Student: The binder covers a patch of helices and loops near the N-terminus of an Rrf2 family protein from Streptosporangiales.

The target sequence is: MRISARTQYALGAMLALAVADSPVHAERIAVTQDIPRRFCDNILLQLRRAGLIRSQRGPDGGYWLARPPGEIALADVIRVTEGAEQALRPFSPAAAPLAEIWDRLRSHEDTLLGEITLADVVAGSPLGSAGPAPARAPGSGGPPASGGPLGSDGLVGSGGPPGREVS

The starting minibinder is: GMTRDELLDLAQEYYREHDRIHPLGEFGSPEELRAALSAQLDEVEAADPDLTDEEKAWKVLDVVMDRALERQAERRRRQ

Structure prediction before any mutation:
């Protein structure tokens, strides 16, 4: 299966949020993932409308994952950005037996992508995680909705940004 | 709303912004890129006449970008 540029960027953005300790502004996501800023904004809107991420305005705001990274499969992100159109695979009648082989291949891809979570990717081994799902290690998913002062954002050199906002 | 030229200017700006960060090597000139975007806009408007101008620009960009990525992958396999 080949994924679109939009899907590649969306996965990168989701990973950036999965590794972060606090909400991340779109500018930082774009810079760290090498995504053109306007493209990044459009992708984040799509992901938010799909319920995969949440956002809040203000200095303590930004984007974060709507669920823990261990509950978001790669297939969930791909479904949002690719839609259902990947289900079509026309073969001529003379090549009908090949259709069954390609259907089986697609099924294996769907199974694999449905099993690999953002947490698995953050752990560095999608098929053989090195340990338990990351517990918000530095750079794992966004902070809890509490947006605690211990986030990774600037003002928290000794504490979080004025970041008790995310409630 | 936007004129056709304004819409193509926007989509071309988006493509160039991406290409500056991640060069794809697909188009040899700005005119070649614009021709591809223009042809794709015709198809997008025929398929989804209710799209906003910004939605059209993004959909045109997505299709042209993905085609460029596919051709880049083909070039890499031939090396």
């Amino acid at each position: 299966m080949r994924i679109s540029a939009r899907t590649q960027y969306a996965l990168g953005a989701m990973l950036a949020l999965a590794v972060a300790d606090s909400p991340v502004h779109a500018e930082r996501i774009a810079v760290t993932q090498d995504i053109p800023r306007r493209f990044c904004d459009n992708i984040l809107l799509q992901l938010r409308r799909a319920g995969l991420i949440r956002s809040q305005r203000g200095p303590d705001g930004g984007y974060w994952l709507a669920r823990p990274p261990g509950e978001i499969a790669l297939a969930d992100v791909i479904r949002v950005t690719e839609g259902a159109e990947q289900a079509l695979r026309p073969f001529s009648p003379a090549a009908a037996p090949l259709a069954e082989i390609w259907d089986r291949l697609r099924s294996h891809e769907d199974t694999l992508l449905g099993e690999i979570t953002l947490a698995d990717v953050v752990a560095g081994s999608p098929l053989g995680s090195a340990g338990p799902a990351p517990a918000r290690a530095p750079g794992s998913g966004g902070p809890p909705a509490s947006g605690g002062p211990l986030g990774s954002d600037g003002l928290v050199g000794s504490g979080g940004p004025p970041g008790r906002e995310v409630s | 709303g936007m004129t056709r030229d304004e819409l193509l200017d926007l989509a071309q700006e988006y493509y160039r912004e991406h290409d500056r960060i991640h060069p794809l090597g697909e188009f040899g000139s700005p005119e070649e890129l614009r021709a591809a975007l223009s042809a794709q806009l015709d198809e997008v408007e025929a398929a989804d006449p209710d799209l906003t101008d910004e939605e059209k620009a993004w959909k045109v960009l997505d299709v042209v970008m993905d085609r460029a990525l596919e051709r880049q992958a083909e070039r890499r396999r031939r090396q």

What does that patch offer?

Tutor: Target Y9, P36 and F39 offer rings to lean against, among the charged R2, R6, D34, R37 and R38. The binder meets them mainly with helices 1 and 3. All structures and binding effects here are computed, so experiments might show something different.

Student: Give me a call on the first trial, D66E with L69H: keep, cut, or indifferent?

Tutor: Cut; predicted binding worsens greatly. In helix 3, D66 touches target S4 and hydrogen-bonds to the backbone of target A5, which binder L69 also meets. The variant has no reliable placement, and neither mutation can be blamed alone.

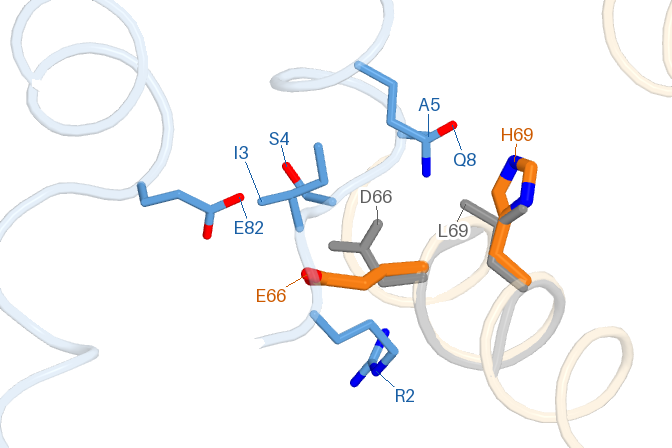
D66E and L69H overlaid on the earlier pose, with old side chains gray, new ones orange, and target residues including S4 and A5 blue. Each close-up shows one of several predicted models, with close polar atoms joined by dashes; the description keeps to bonds found in a majority of the models.

Student: Is the binder worse after H18K?

Tutor: Yes, it is predicted to bind far worse. H18 in helix 1 hydrogen-bonds to target Y9 and nestles among Y9, P36 and F39. No dependable pose emerges with lysine, perhaps because a flexible, charged chain suits those rings poorly.

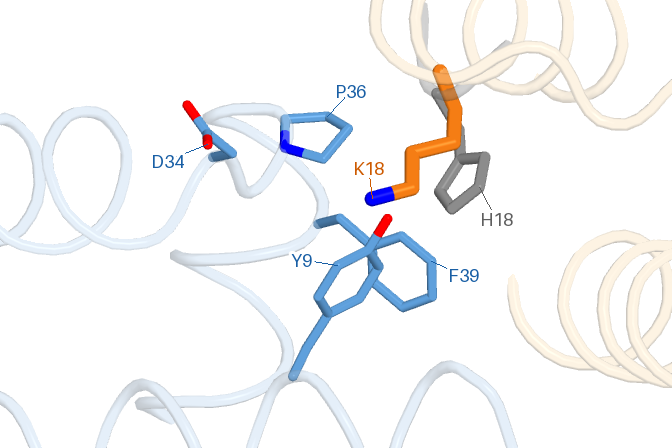
H18K overlaid on the earlier pose, with target Y9, P36 and F39.

Student: Assess whether L10E with M65W damages binding.

Tutor: It does; modelled binding suffers badly. Binder L10 grazes target R38, and M65 rests on target F39. Afterward the placement is uncertain; tryptophan's bulk or the new charge could be responsible.

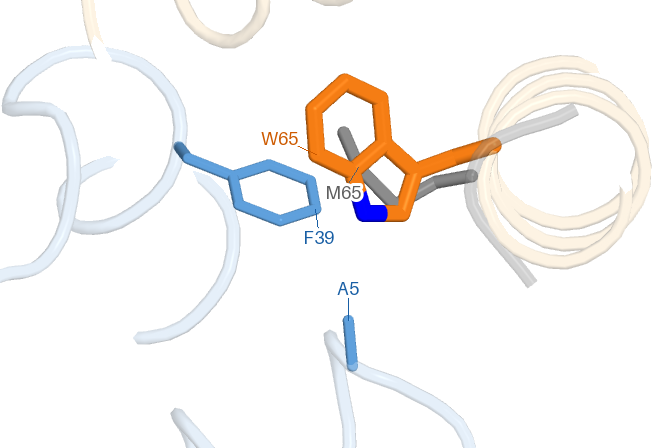
M65W with target A5 and F39.

Student: Keep or cut L61V?

Tutor: Keep; predicted binding improves, making this the current lead. Leucine in helix 3 only brushes target F39, and valine has no steady contact, so the contacts don't explain the gain.

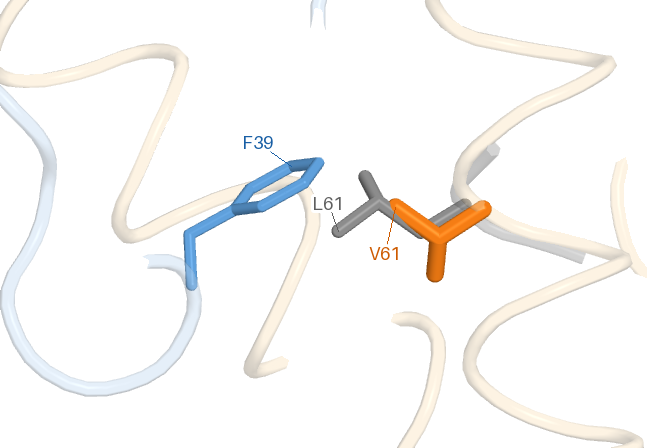
L61V with target F39.

Student: Is H22Q with E54D worse than the current lead?

Tutor: Yes, far worse in the prediction. The binder's loop residue H22 hydrogen-bonds to target Y9 and the D34 backbone, while binder E54 hardly reaches target N42. The variant finds no convincing pose. Losing histidine's bonds is a plausible cause, though it isn't isolated.

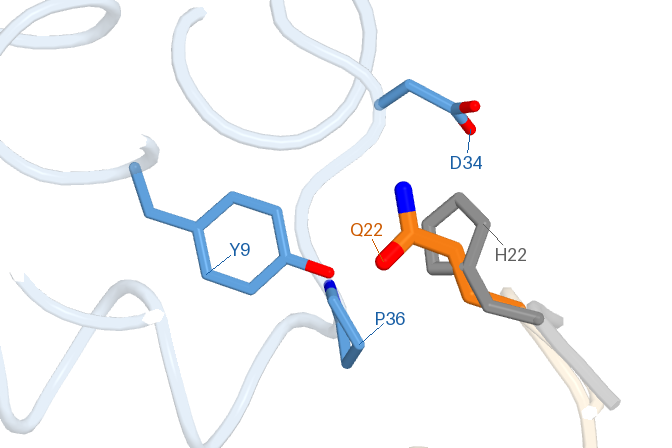
H22Q overlaid on the earlier pose, with target Y9, D34 and P36.

Student: Does G1P with M65G damage binding?

Tutor: It does; expected binding falls sharply, with no trustworthy pose. Binder G1 has no lasting contact, whereas glycine at 65 removes the side chain covering target F39, probably the costlier change.

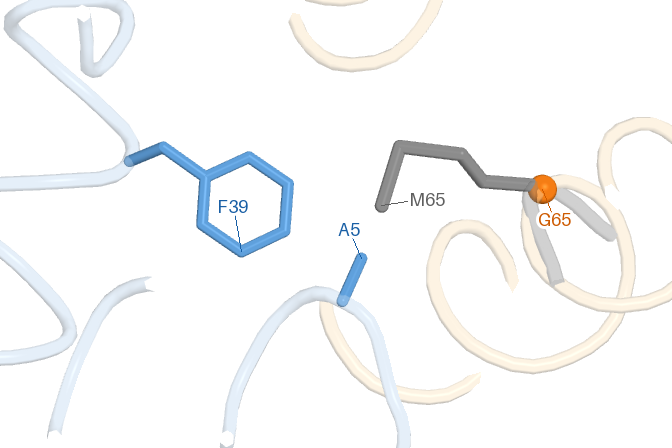
M65G overlaid on the earlier pose, with target A5 and F39.

Student: What is your call on I21F?

Tutor: Cut; predicted binding is much weaker. Isoleucine in helix 1 sits against target P36, but phenylalanine holds no steady contact, even as binder E70 reaches target R2. The ring may be too large here.

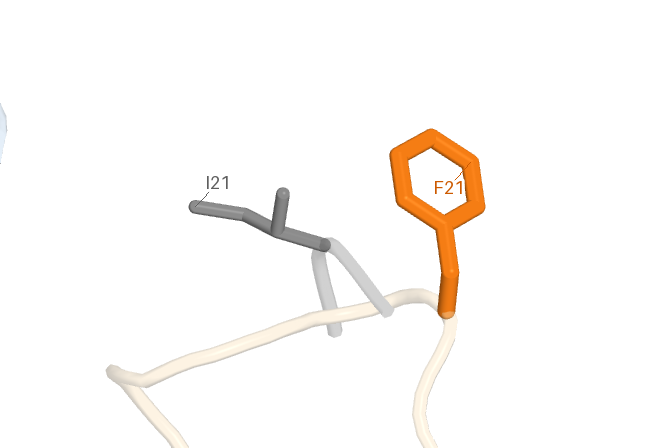
I21F, with the old binder overlaid on the new pose.

Student: Is the binder worse after Y14L?

Tutor: No, it is predicted to bind better and becomes the current lead. Both side chains lie against target R38. Binder V61 now meets target F39 and binder E70 meets target R2, though H22 loses its hydrogen bond to target Y9. The smaller leucine may let helix 1 settle more comfortably.

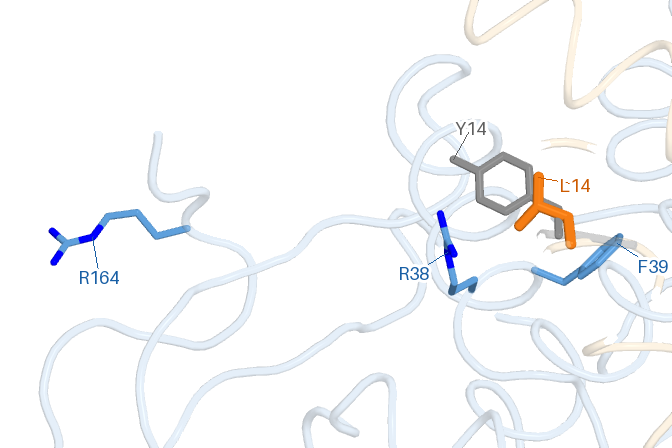
Y14L with target R38 and F39.

Student: Assess whether I21T with R77K hurts.

Tutor: It doesn't; computed binding is stable, and the current lead stays. Threonine only skims target P36, which isoleucine covers, but binder H22 gains contacts with target D34 and P36. Binder R77's like-charge approach to target R2 disappears, as does binder E70's contact there. These effects may cancel.

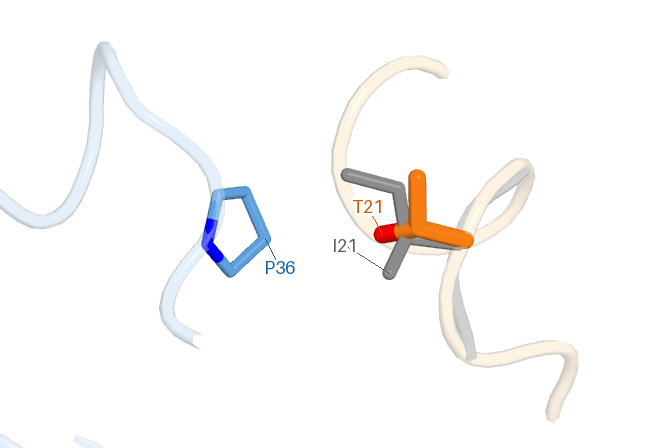
I21T with target P36, the old binder overlaid on the new pose.

Student: Keep, cut, or indifferent on I21V with M65I?

Tutor: Keep both; predicted binding improves. Valine retains target P36 and isoleucine retains target F39. Binder E17 gains hydrogen bonds to the target backbone at R37 and R38, and H22 leans on target Y9. Compact, branched side chains may allow a closer fit, but neither earns the credit alone.

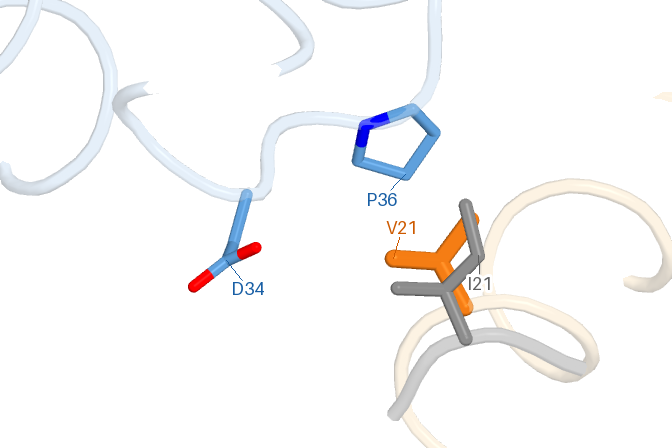
I21V with target D34 and P36.

Student: Is H18F worse than this current lead?

Tutor: No, modelled binding is about the same, so histidine stays. Phenylalanine gives up the hydrogen bond to target Y9 and the P36 contact, but touches target A5, Y9 and F39. Considering lysine's result, a ring seems to matter more than that bond.

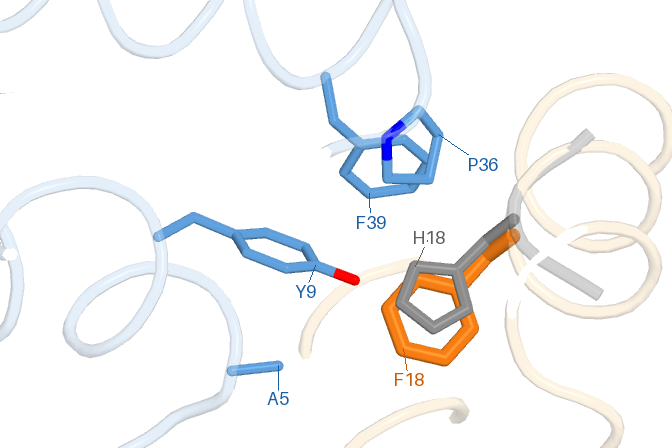
H18F with target A5, Y9, P36 and F39.

Student: Does E17K with L69G damage binding?

Tutor: It does; predicted binding suffers severely, leaving no reliable pose. Binder E17 accepts backbone hydrogen bonds from target R37 and R38; lysine cannot, and those arginines may repel it. L69 scarcely meets target A5, but glycine could also loosen helix 3.

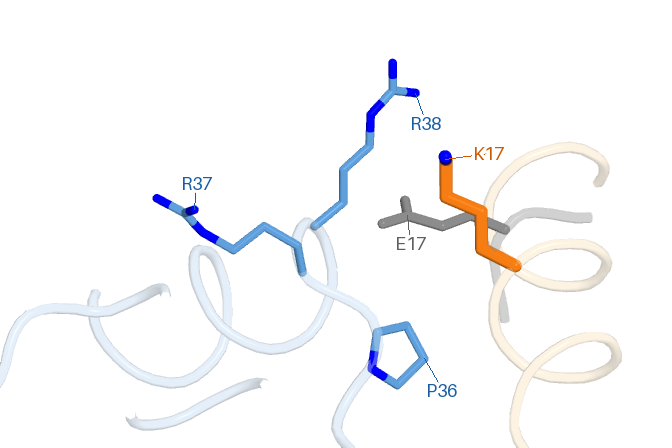
E17K with target P36, R37 and R38.

Student: Give me a call on A47D.

Tutor: Indifferent; predicted binding is flat, so it isn't carried forward. The pose shifts, but neither residue at this helix 2 position steadily contacts the target.

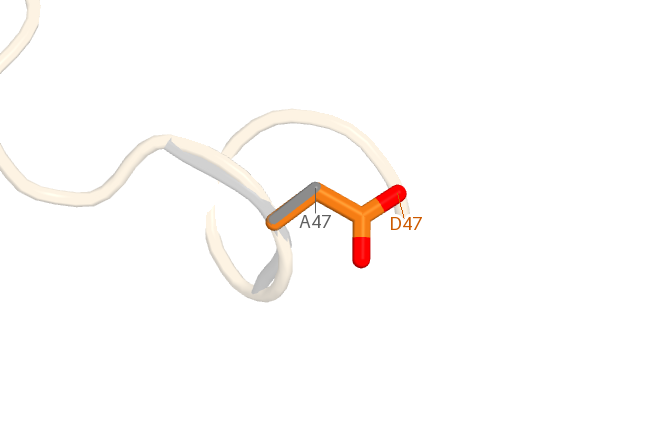
A47D, with the old binder overlaid on the new pose.

Student: Is the binder worse after L7I with L37I?

Tutor: No, it is expected to bind about the same, and the leucines stay. These positions in helices 1 and 2 lack steady target contacts before and after, although binder L14 picks up target F39.

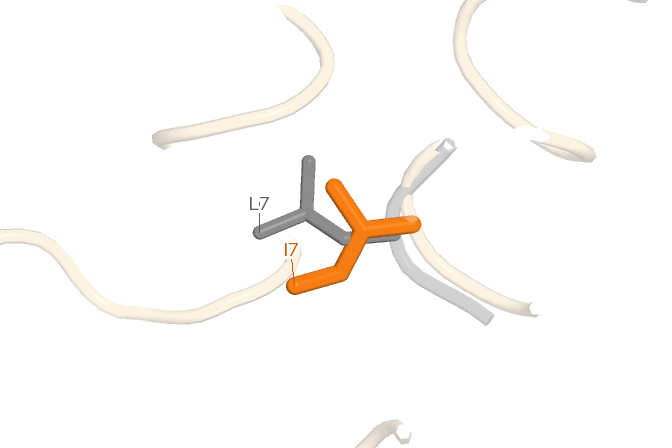
L7I, with no target residue close enough to show.

Student: Assess whether K59R damages binding.

Tutor: It doesn't; modelled binding holds steady, and the current lead stands. Lysine in helix 3 has no regular partner, and arginine keeps the charge while merely grazing target E85.

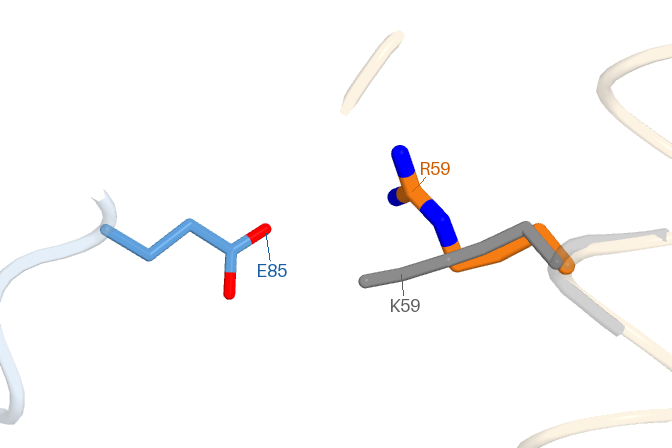
K59R with target E85.

Student: Your call on E17M with D62E?

Tutor: Cut; predicted binding worsens greatly. Methionine still touches target R38 but loses P36 and the backbone hydrogen bonds. Binder E62 preserves the salt bridge to target R6, yet the pose shifts, separating V61 from target F39 and breaking E70's salt bridge to target R2. Either mutation could contribute.

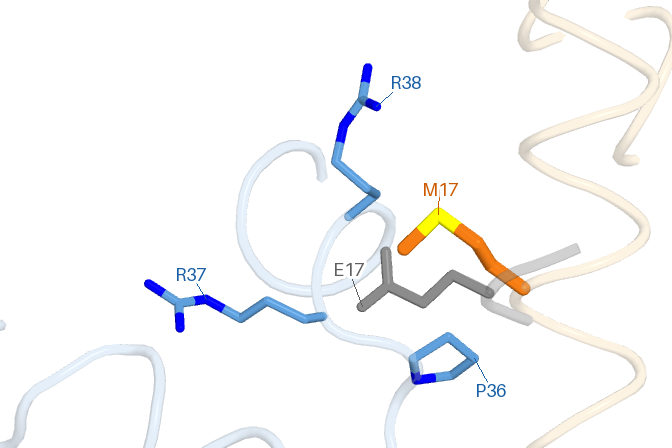
E17M with target P36, R37 and R38.

Student: Is E13Q with E70W worse than the current lead?

Tutor: No, computed binding is similar, and neither is adopted. Binder E13's salt bridge to target R38 dwindles to a faint touch, and W70 lies against target R2 without glutamate's charge pairing. Binder E17 also loses its backbone bonds. The contacts don't explain why this costs so little.

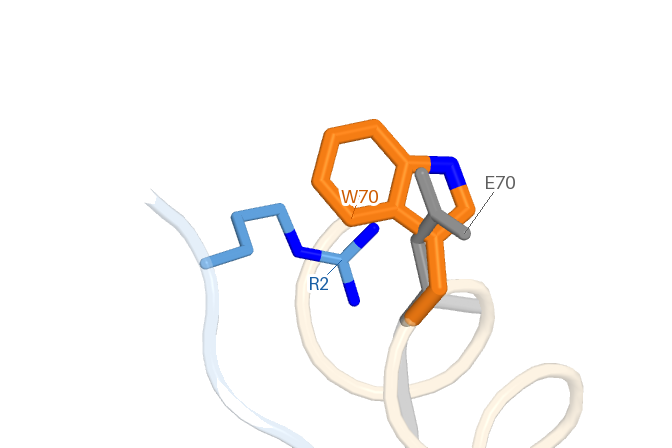
E70W with target R2.

Student: Does E17W with W58Y damage binding?

Tutor: It does; predicted binding suffers heavily. In the current lead, E17 holds the target's P36 to R38 stretch, and W58 spans target R38, F39 and N42. The variant sits elsewhere, with W17 against target L65, R67, P68 and P69, and Y58 touching target R67 and hydrogen-bonding to target E71. Together, the mutations apparently spoil the original fit.

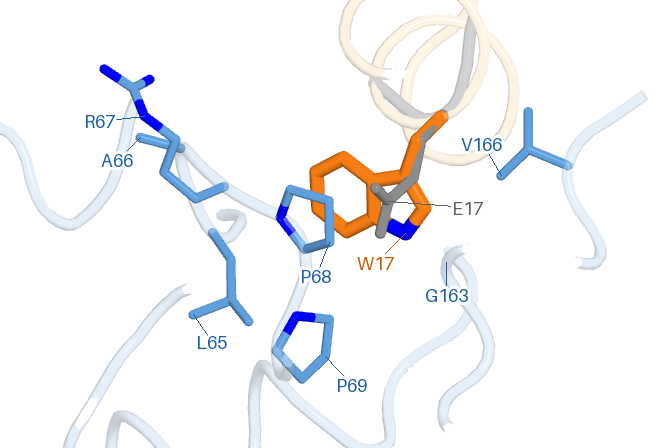
E17W with target L65, R67, P68 and P69, the old binder overlaid on the new pose.

Student: Which design ranks best overall?

Tutor: The one carrying Y14L, I21V, L61V and M65I. It is predicted to bind far better than the start, with a confidently modelled interface.

Its sequence is: GMTRDELLDLAQELYREHDRVHPLGEFGSPEELRAALSAQLDEVEAADPDLTDEEKAWKVVDVVIDRALERQAERRRRQ

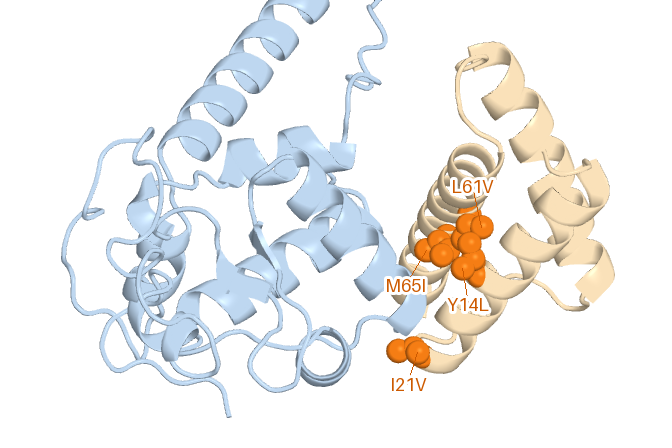
The whole final complex, with the target pale blue, the binder pale orange, and side chains that differ from the start as orange spheres.

Student: What does this target want from a binder?

Tutor: The predictions favor modestly sized hydrophobic side chains: binder L14 against target R38, V21 against target P36, and V61 and I65 against target F39, alongside the binder's larger W58. They favor a ring at binder position 18, histidine or phenylalanine, and retaining H22 beside target Y9 and D34.

Around that center, the best design places acidic residues. Binder E17 and D66 hydrogen-bond to the target backbone, while E13, D62 and E70 pair with target R38, R6 and R2, respectively, though the bridges from 13 and 70 appear dispensable.

The predictions disfavor lysine at binder position 18 and phenylalanine at 21. They also argue against replacing E17, or putting glycine or tryptophan at 65, although that evidence comes only from paired mutations.